Client: The target is bacterial formylmethanofuran dehydrogenase subunit B.

Target sequence: MSVFTELVGNIKKRKNVLLLTGYLCDEMELGGRKLSDFAAQIALKLDLPVAATGSSAVPLKEKGVRATRKALAEMVNLTRFPYWGDPITAQRPEMMVFIGYPARMLKSVLPAVKGMETVVLGNMSMKDATFSLPDASLNQYQKNLESLIGSL

Starting binder sequence: SSSSDFSSELVEDESDGKRYVLKLTFDLSNYEDISDEEEYYERIKEALKDIFGDNVKVKKEDGKIHIYISENLLKYYGRDELVLWMRTLI

The two are predicted to dock like this:
Amino acid sequence: MSVFTELVGNIKKRKNVLLLTGYLCDEMELGGRKLSDFAAQIALKLDLPVAATGSSAVPLKEKGVRATRKALAEMVNLTRFPYWGDPITAQRPEMMVFIGYPARMLKSVLPAVKGMETVVLGNMSMKDATFSLPDASLNQYQKNLESLIGSL
Amino acid sequence: SSSSDFSSELVEDESDGKRYVLKLTFDLSNYEDISDEEEYYERIKEALKDIFGDNVKVKKEDGKIHIYISENLLKYYGRDELVLWMRTLI
Repeated sequence: MSVFTELVGNIKKRKNVLLLTGYLCDEMELGGRKLSDFAAQIALKLDLPVAATGSSAVPLKEKGVRATRKALAEMVNLTRFPYWGDPITAQRPEMMVFIGYPARMLKSVLPAVKGMETVVLGNMSMKDATFSLPDASLNQYQKNLESLIGSL
Repeated sequence: SSSSDFSSELVEDESDGKRYVLKLTFDLSNYEDISDEEEYYERIKEALKDIFGDNVKVKKEDGKIHIYISENLLKYYGRDELVLWMRTLI
């Protein structure tokens, strides 16, 4: 079983998964495609709600994604309480999936996330995440995302 | 939004034995989905404290949030990266 098939299997086993999209979704291109296009494919194939940074929710909504503008600090704060007080998901997520955040930012943020599994879909492996894509060049990162999406 | 909702400036602010040297200001008036500014401010303040400890100080002023960044944090990450971080976190 490939690493991507196993990761997709773990995501699909969870009842509530929230995708979090960072500002690099609008800034980074991989093989001529914006990272937001990859994020949208993941959200649509897995039918995930999305907490999107800043105005990036608008392009995602235009692609049919259930996106809501949410500050990352707001989402981190919500994880630190035993009850779930935000309508973005019906229940507390069992897993948060991060795409489009700088690795140095996630290194500081991930330790503050409580009570759920974390997945990082970036080009640098994150030790503090439950699951993380491996270290990769930008070309390999594109291939990793394509393999993940192809396994969905 | 198409326009920047923030500004940044170098400052010199000492409180509680820590020196703060960068101030970021976010104008919440353009944040259409905030129903309770005080609750939003408290959530941001608590989250930033959990992430950065005393290296970030947060203050509220009538429709604005001010983020003060310590000298140590600025030196460690640099101004450009911290600005991008706060624009993501706020």

Consultant: All structures and outcomes here are computed predictions, not laboratory measurements.

Client: Does R43A show enhanced affinity over the starting design?

Consultant: No, predicted affinity is diminished. The change trims a long, positive side chain in the binder's first helix to a methyl group. Neither version has a reliable placement on the target, so contacts cannot explain the drop.

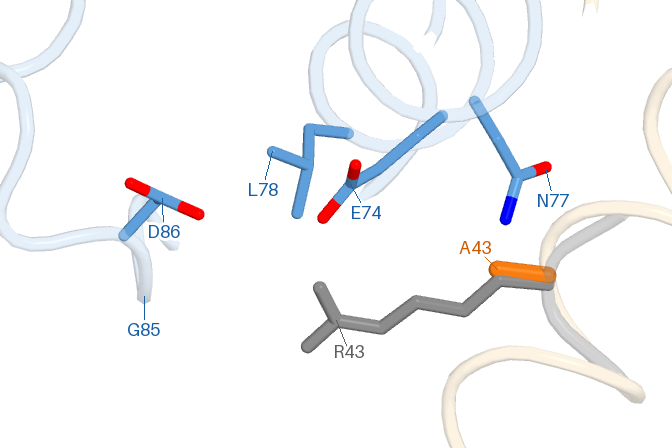
R43A near target E74 and N77, with the old side chain gray, the new one orange and target residues blue. Each close-up shows one of several predicted models, with close polar atoms joined by dashes; the text follows the consensus of the predictions, so the two can differ.

Client: If W85M were made, would the binder lose grip?

Consultant: No, its predicted grip tightens, and this becomes the best design so far. With tryptophan in the third helix, the binder has no dependable position. With methionine it settles into place, its M85 resting against target M105. A slim, flexible chain may fit where a rigid double ring cannot.

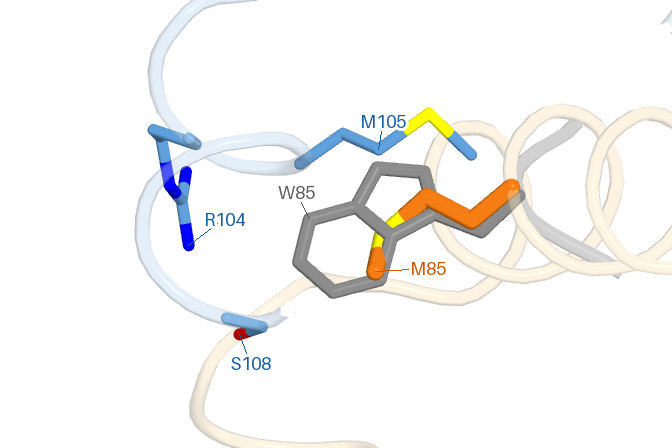
W85M near target R104, M105 and S108.

Client: Is R43Q worth synthesizing if my goal is tighter binding?

Consultant: No, it is predicted to bind worse. In the best design so far, binder R43 forms a salt bridge with target E74 and lies against target N77. With neutral glutamine, the binder's placement becomes uncertain. Alanine also fares worse, which suggests that positive charge or reach helps here.

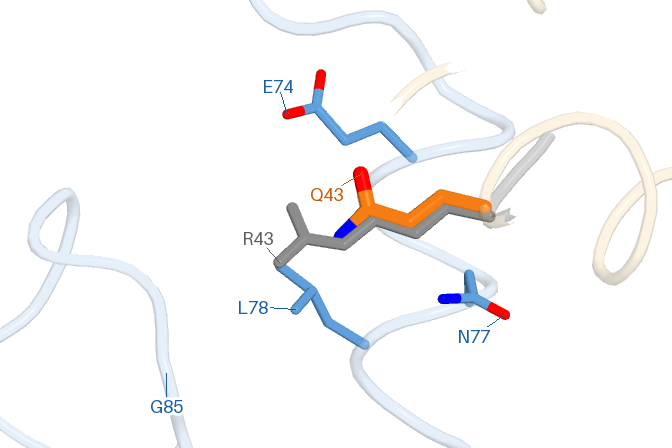
R43Q near target E74 and N77.

Client: I only have budget for variants that improve binding. Does M85I qualify?

Consultant: It doesn't; predicted binding falls sharply. Methionine touches target M105, whereas isoleucine leaves no trustworthy complex. Isoleucine is also hydrophobic, but shorter and branched near the backbone, so shape probably matters as well as greasiness.

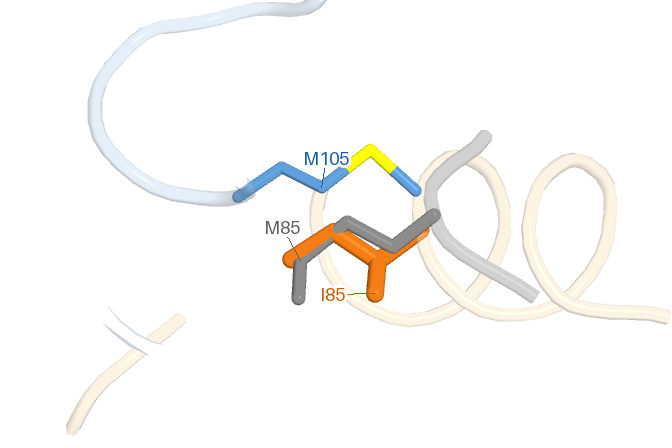
M85I beside target M105.

Client: I need a binder at least as good as the best design so far. Does I90W clear that bar?

Consultant: No, it falls far short in the prediction. I90, the binder's last residue, makes a backbone hydrogen bond to target R69. With tryptophan the docking becomes unreliable, perhaps because the ring is too bulky for this spot.

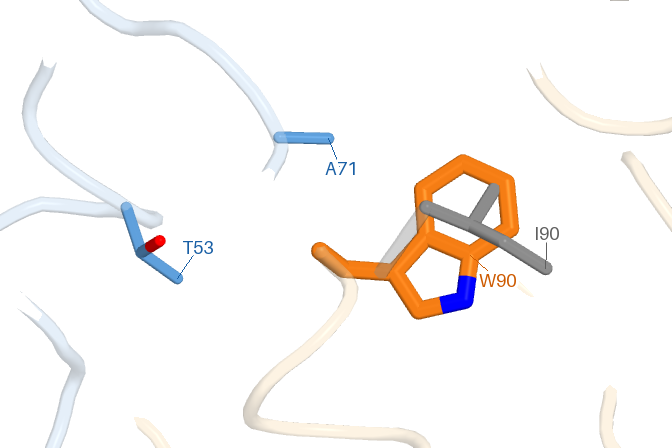
I90W near target T53 and A71.

Client: Does T88D enhance affinity over the best design so far?

Consultant: Yes, predicted affinity is greatly enhanced, and the change is kept. Threonine, in the third helix, sits against target T53, L72, Y101 and M105. Aspartate keeps the main-chain hydrogen bond with target L72 and adds hydrogen bonds to target T53 and the backbone of target Y23 and G54. Backbone NH groups are good partners for a carboxylate, so it probably acts as an anchor. Binder E46, I51 and F52 also gain contact with target R80, V76 and S108, respectively, while binder L89 leaves target M105.

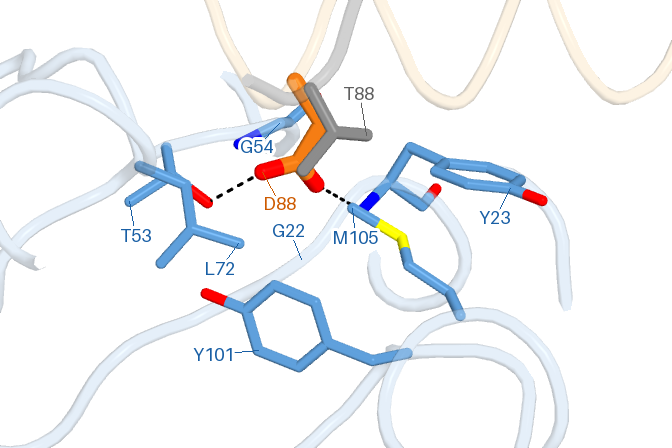
T88D among target Y23, T53, G54, L72, Y101 and M105.

Client: Would E32D cost the binder its grip?

Consultant: No, the modelled grip stays about the same, so E32 remains. Neither acidic side chain makes lasting contact with the target from this binder loop. Binder A47 picks up a contact with target V76, to no evident benefit.

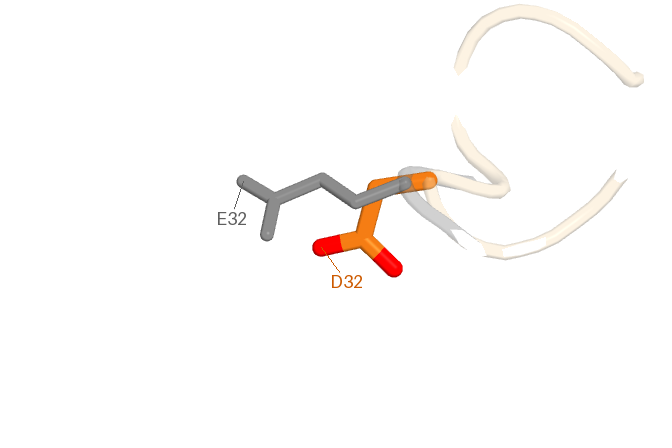
E32D, with no target residue close enough to be drawn.

Client: Is I44R worth making for tighter binding?

Consultant: No, the prediction is weaker binding. I44, in the first helix, rests on target A73. Arginine gives that up for a salt bridge with target E74, while binder R43 loses its own bridge to that residue and binder E46 loses its bridge to target R80. Binder D50 comes against target R80, but overall the change seems to trade a nonpolar contact for competition between neighboring arginines.

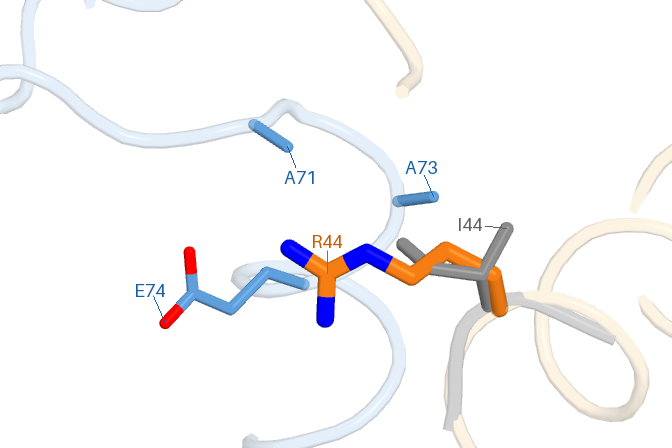
I44R near target A71, A73 and E74.

Client: Does S35D qualify for my improvements-only budget?

Consultant: It doesn't; predicted binding is flat. Neither serine nor aspartate engages the target from this loop, so the new charge has no partner there. Binder E46 stops packing against target R80, at no apparent cost.

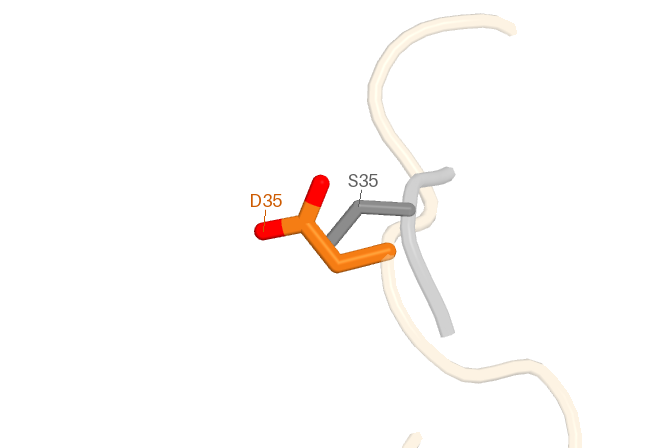
S35D, with no target residue within drawing range.

Client: Is E81R at least as good as the best design so far?

Consultant: No, it is predicted to fall short. E81, in the binder's third helix, forms a salt bridge with target R104. Arginine puts a positive charge beside that positive residue, probably turning attraction into repulsion.

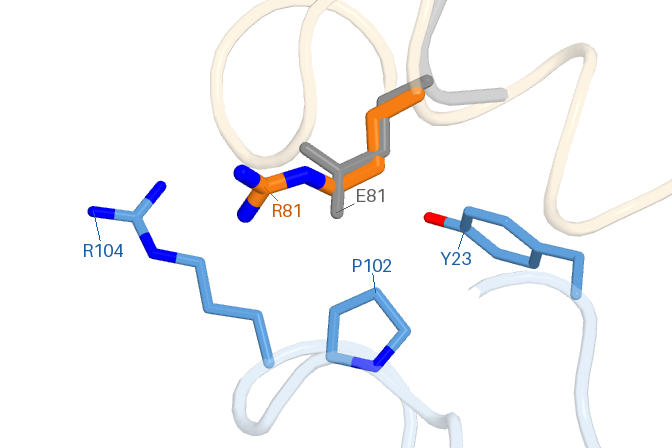
E81R near target Y23, P102 and R104.

Client: Does F52D show enhanced affinity?

Consultant: No, computed affinity is greatly diminished. F52, in the first helix, lies against target S108, and aspartate makes no stable contact in its place. Binder E46 also loses its links to target N77 and R80, though binder L89 regains target M105. The ring may help both to cover the target and to hold this helix in position.

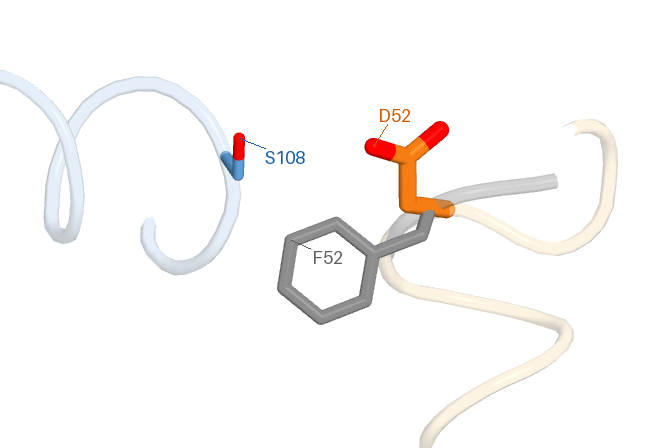
F52D beside target S108.

Client: With I90V, would the binder lose grip?

Consultant: No, its grip is predicted to tighten, making this the best design so far. Both side chains only graze target A71, so the local contact does not explain the gain. Elsewhere, binder A47 meets target V76 and binder L89 meets target M105, while the salt bridge from binder R43 to target E74 and the packing of binder E46 on target R80 disappear. Given the tryptophan result, a smaller end residue may let its neighbors seat better.

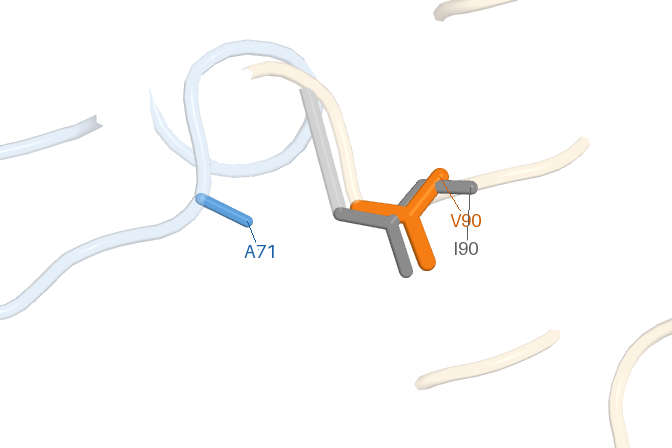
I90V beside target A71.

Client: Is L48K worth synthesizing for tighter binding?

Consultant: No, it is expected to bind far worse. L48, in the first helix, only brushes target A73, yet lysine leaves the binder without a convincing placement. So light a contact hardly explains that. The leucine may support the binder's own core, where a charge would be costly.

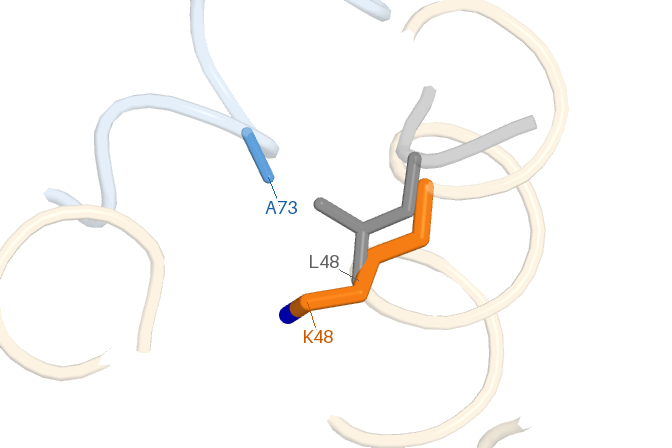
L48K near target A73.

Client: Does Y76E earn a place in my budget?

Consultant: It doesn't; modelled binding is flat, so the tyrosine stays. Binder Y76, in the second helix, leans on target R104 and hydrogen-bonds to it through its own backbone. Glutamate loses the packing, keeps the bond and forms no salt bridge, so the ring appears dispensable.

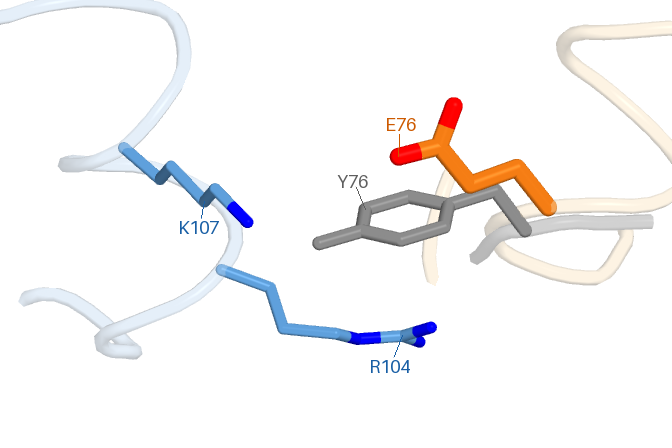
Y76E near target R104 and K107.

Client: Does R43K clear the bar set by the best design so far?

Consultant: Yes, it matches it in the prediction, though without a gain R43 stays. Lysine lies against target N77 just as arginine does, while binder E46 loses its hydrogen bond to that residue. Unlike alanine and glutamine, lysine is long and positive, which may be what counts, even without a steady salt bridge.

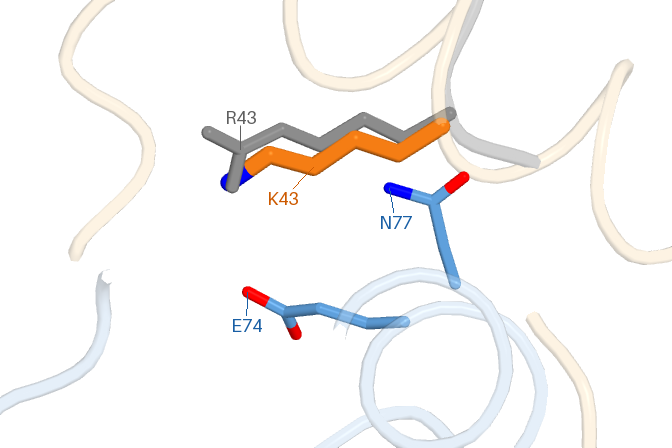
R43K near target E74 and N77.

Client: Is affinity enhanced with D88Y?

Consultant: No, predicted affinity is sharply diminished. Tyrosine keeps the main-chain bond with target L72, spreads over target G22, Y23, Y101, P102 and M105, and bonds to the backbone of target L24. But it forfeits aspartate's hydrogen bonds to target Y23, T53 and G54. Binder Y76 and Y77 lose contacts with target R104, and binder L84 leaves target Y23. Binder R43 regains target E74 but approaches positive target K70. The large ring seems to shift the binder while removing its anchor.

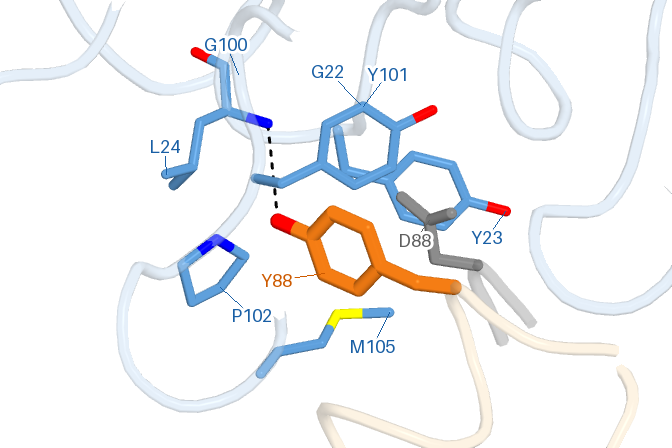
D88Y among target G22, Y23, L24, Y101, P102 and M105.

Client: Would I51P loosen the binder's grip?

Consultant: Yes, the predicted grip loosens greatly. I51, in the first helix, nestles against target V76, S108 and V109. With proline, no reliable complex emerges. Proline has less reach and lacks the backbone NH that a helix needs, so it probably disturbs both packing and fold.

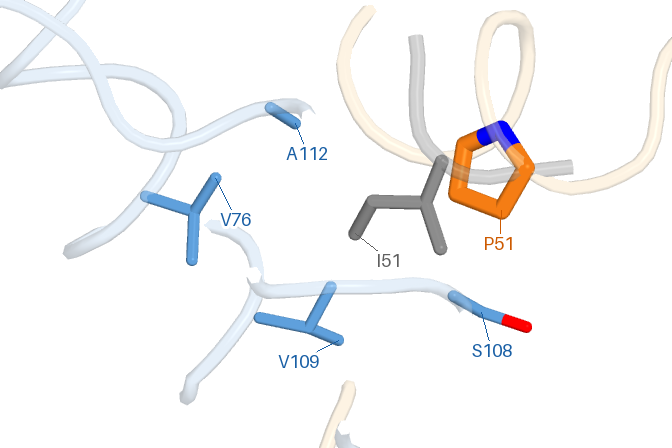
I51P near target V76, S108, V109 and A112.

Client: Is I51L worth synthesizing if I want tighter binding?

Consultant: No, it is predicted to bind far worse. Leucine loses isoleucine's contact with target V76 and only skims target S108, V109 and A112. Binder R43 and E46 lose contacts with target N77, and binder I44 leaves target A73, although the bridge from binder R43 to target E74 returns. Leucine is the same size and suits helices, so this patch apparently needs isoleucine's particular branching.

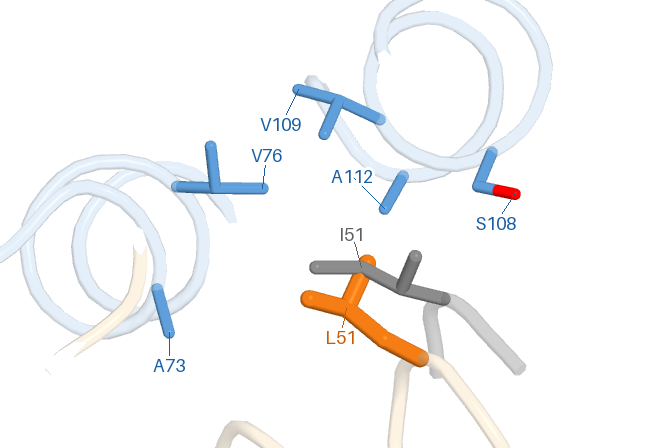
I51L near target A73, V76, S108, V109 and A112.

Client: Which design is best overall?

Consultant: The one carrying W85M, T88D and I90V. It is predicted to bind far better than the start, with a confidently modelled interface.

Final sequence: SSSSDFSSELVEDESDGKRYVLKLTFDLSNYEDISDEEEYYERIKEALKDIFGDNVKVKKEDGKIHIYISENLLKYYGRDELVLMMRDLV

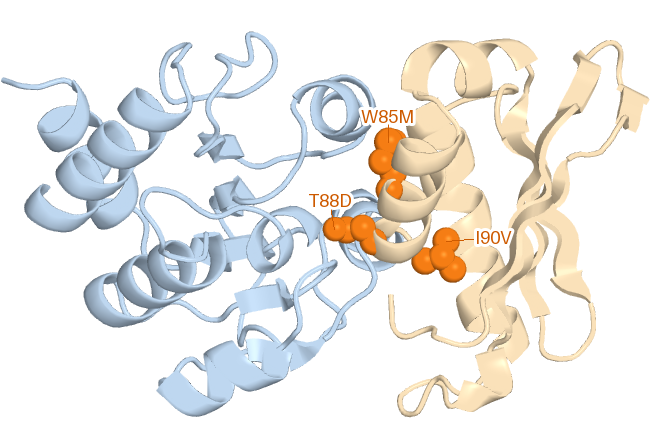
The final complex, with the target pale blue, the binder pale orange and side chains that differ from the start as orange spheres.

Client: What does this target want from a binder?

Consultant: In the binder's third helix, the predictions favor aspartate at 88, hydrogen-bonding to target Y23, T53 and G54, flexible methionine at 85 against target M105, and a negative charge at 81 facing target R104. Valine is the preferred end residue at 90. Binder Y77, L84 and L89 also contact the target, but their alternatives are untested.

In the first helix, they favor isoleucine at 51 against target V76, S108 and V109, hydrophobic side chains at 44, 48 and 52, and arginine or lysine at 43 beside target N77. Binder positions 32, 35 and 76 tolerate the acidic replacements tried.

The predictions argue against large rings at binder positions 85, 88 and 90, charges at 44, 48 and 52, a positive residue facing target R104, and proline at 51. Even the conservative-looking M85I and I51L are predicted to cost heavily, so side-chain shape needs as much care as polarity.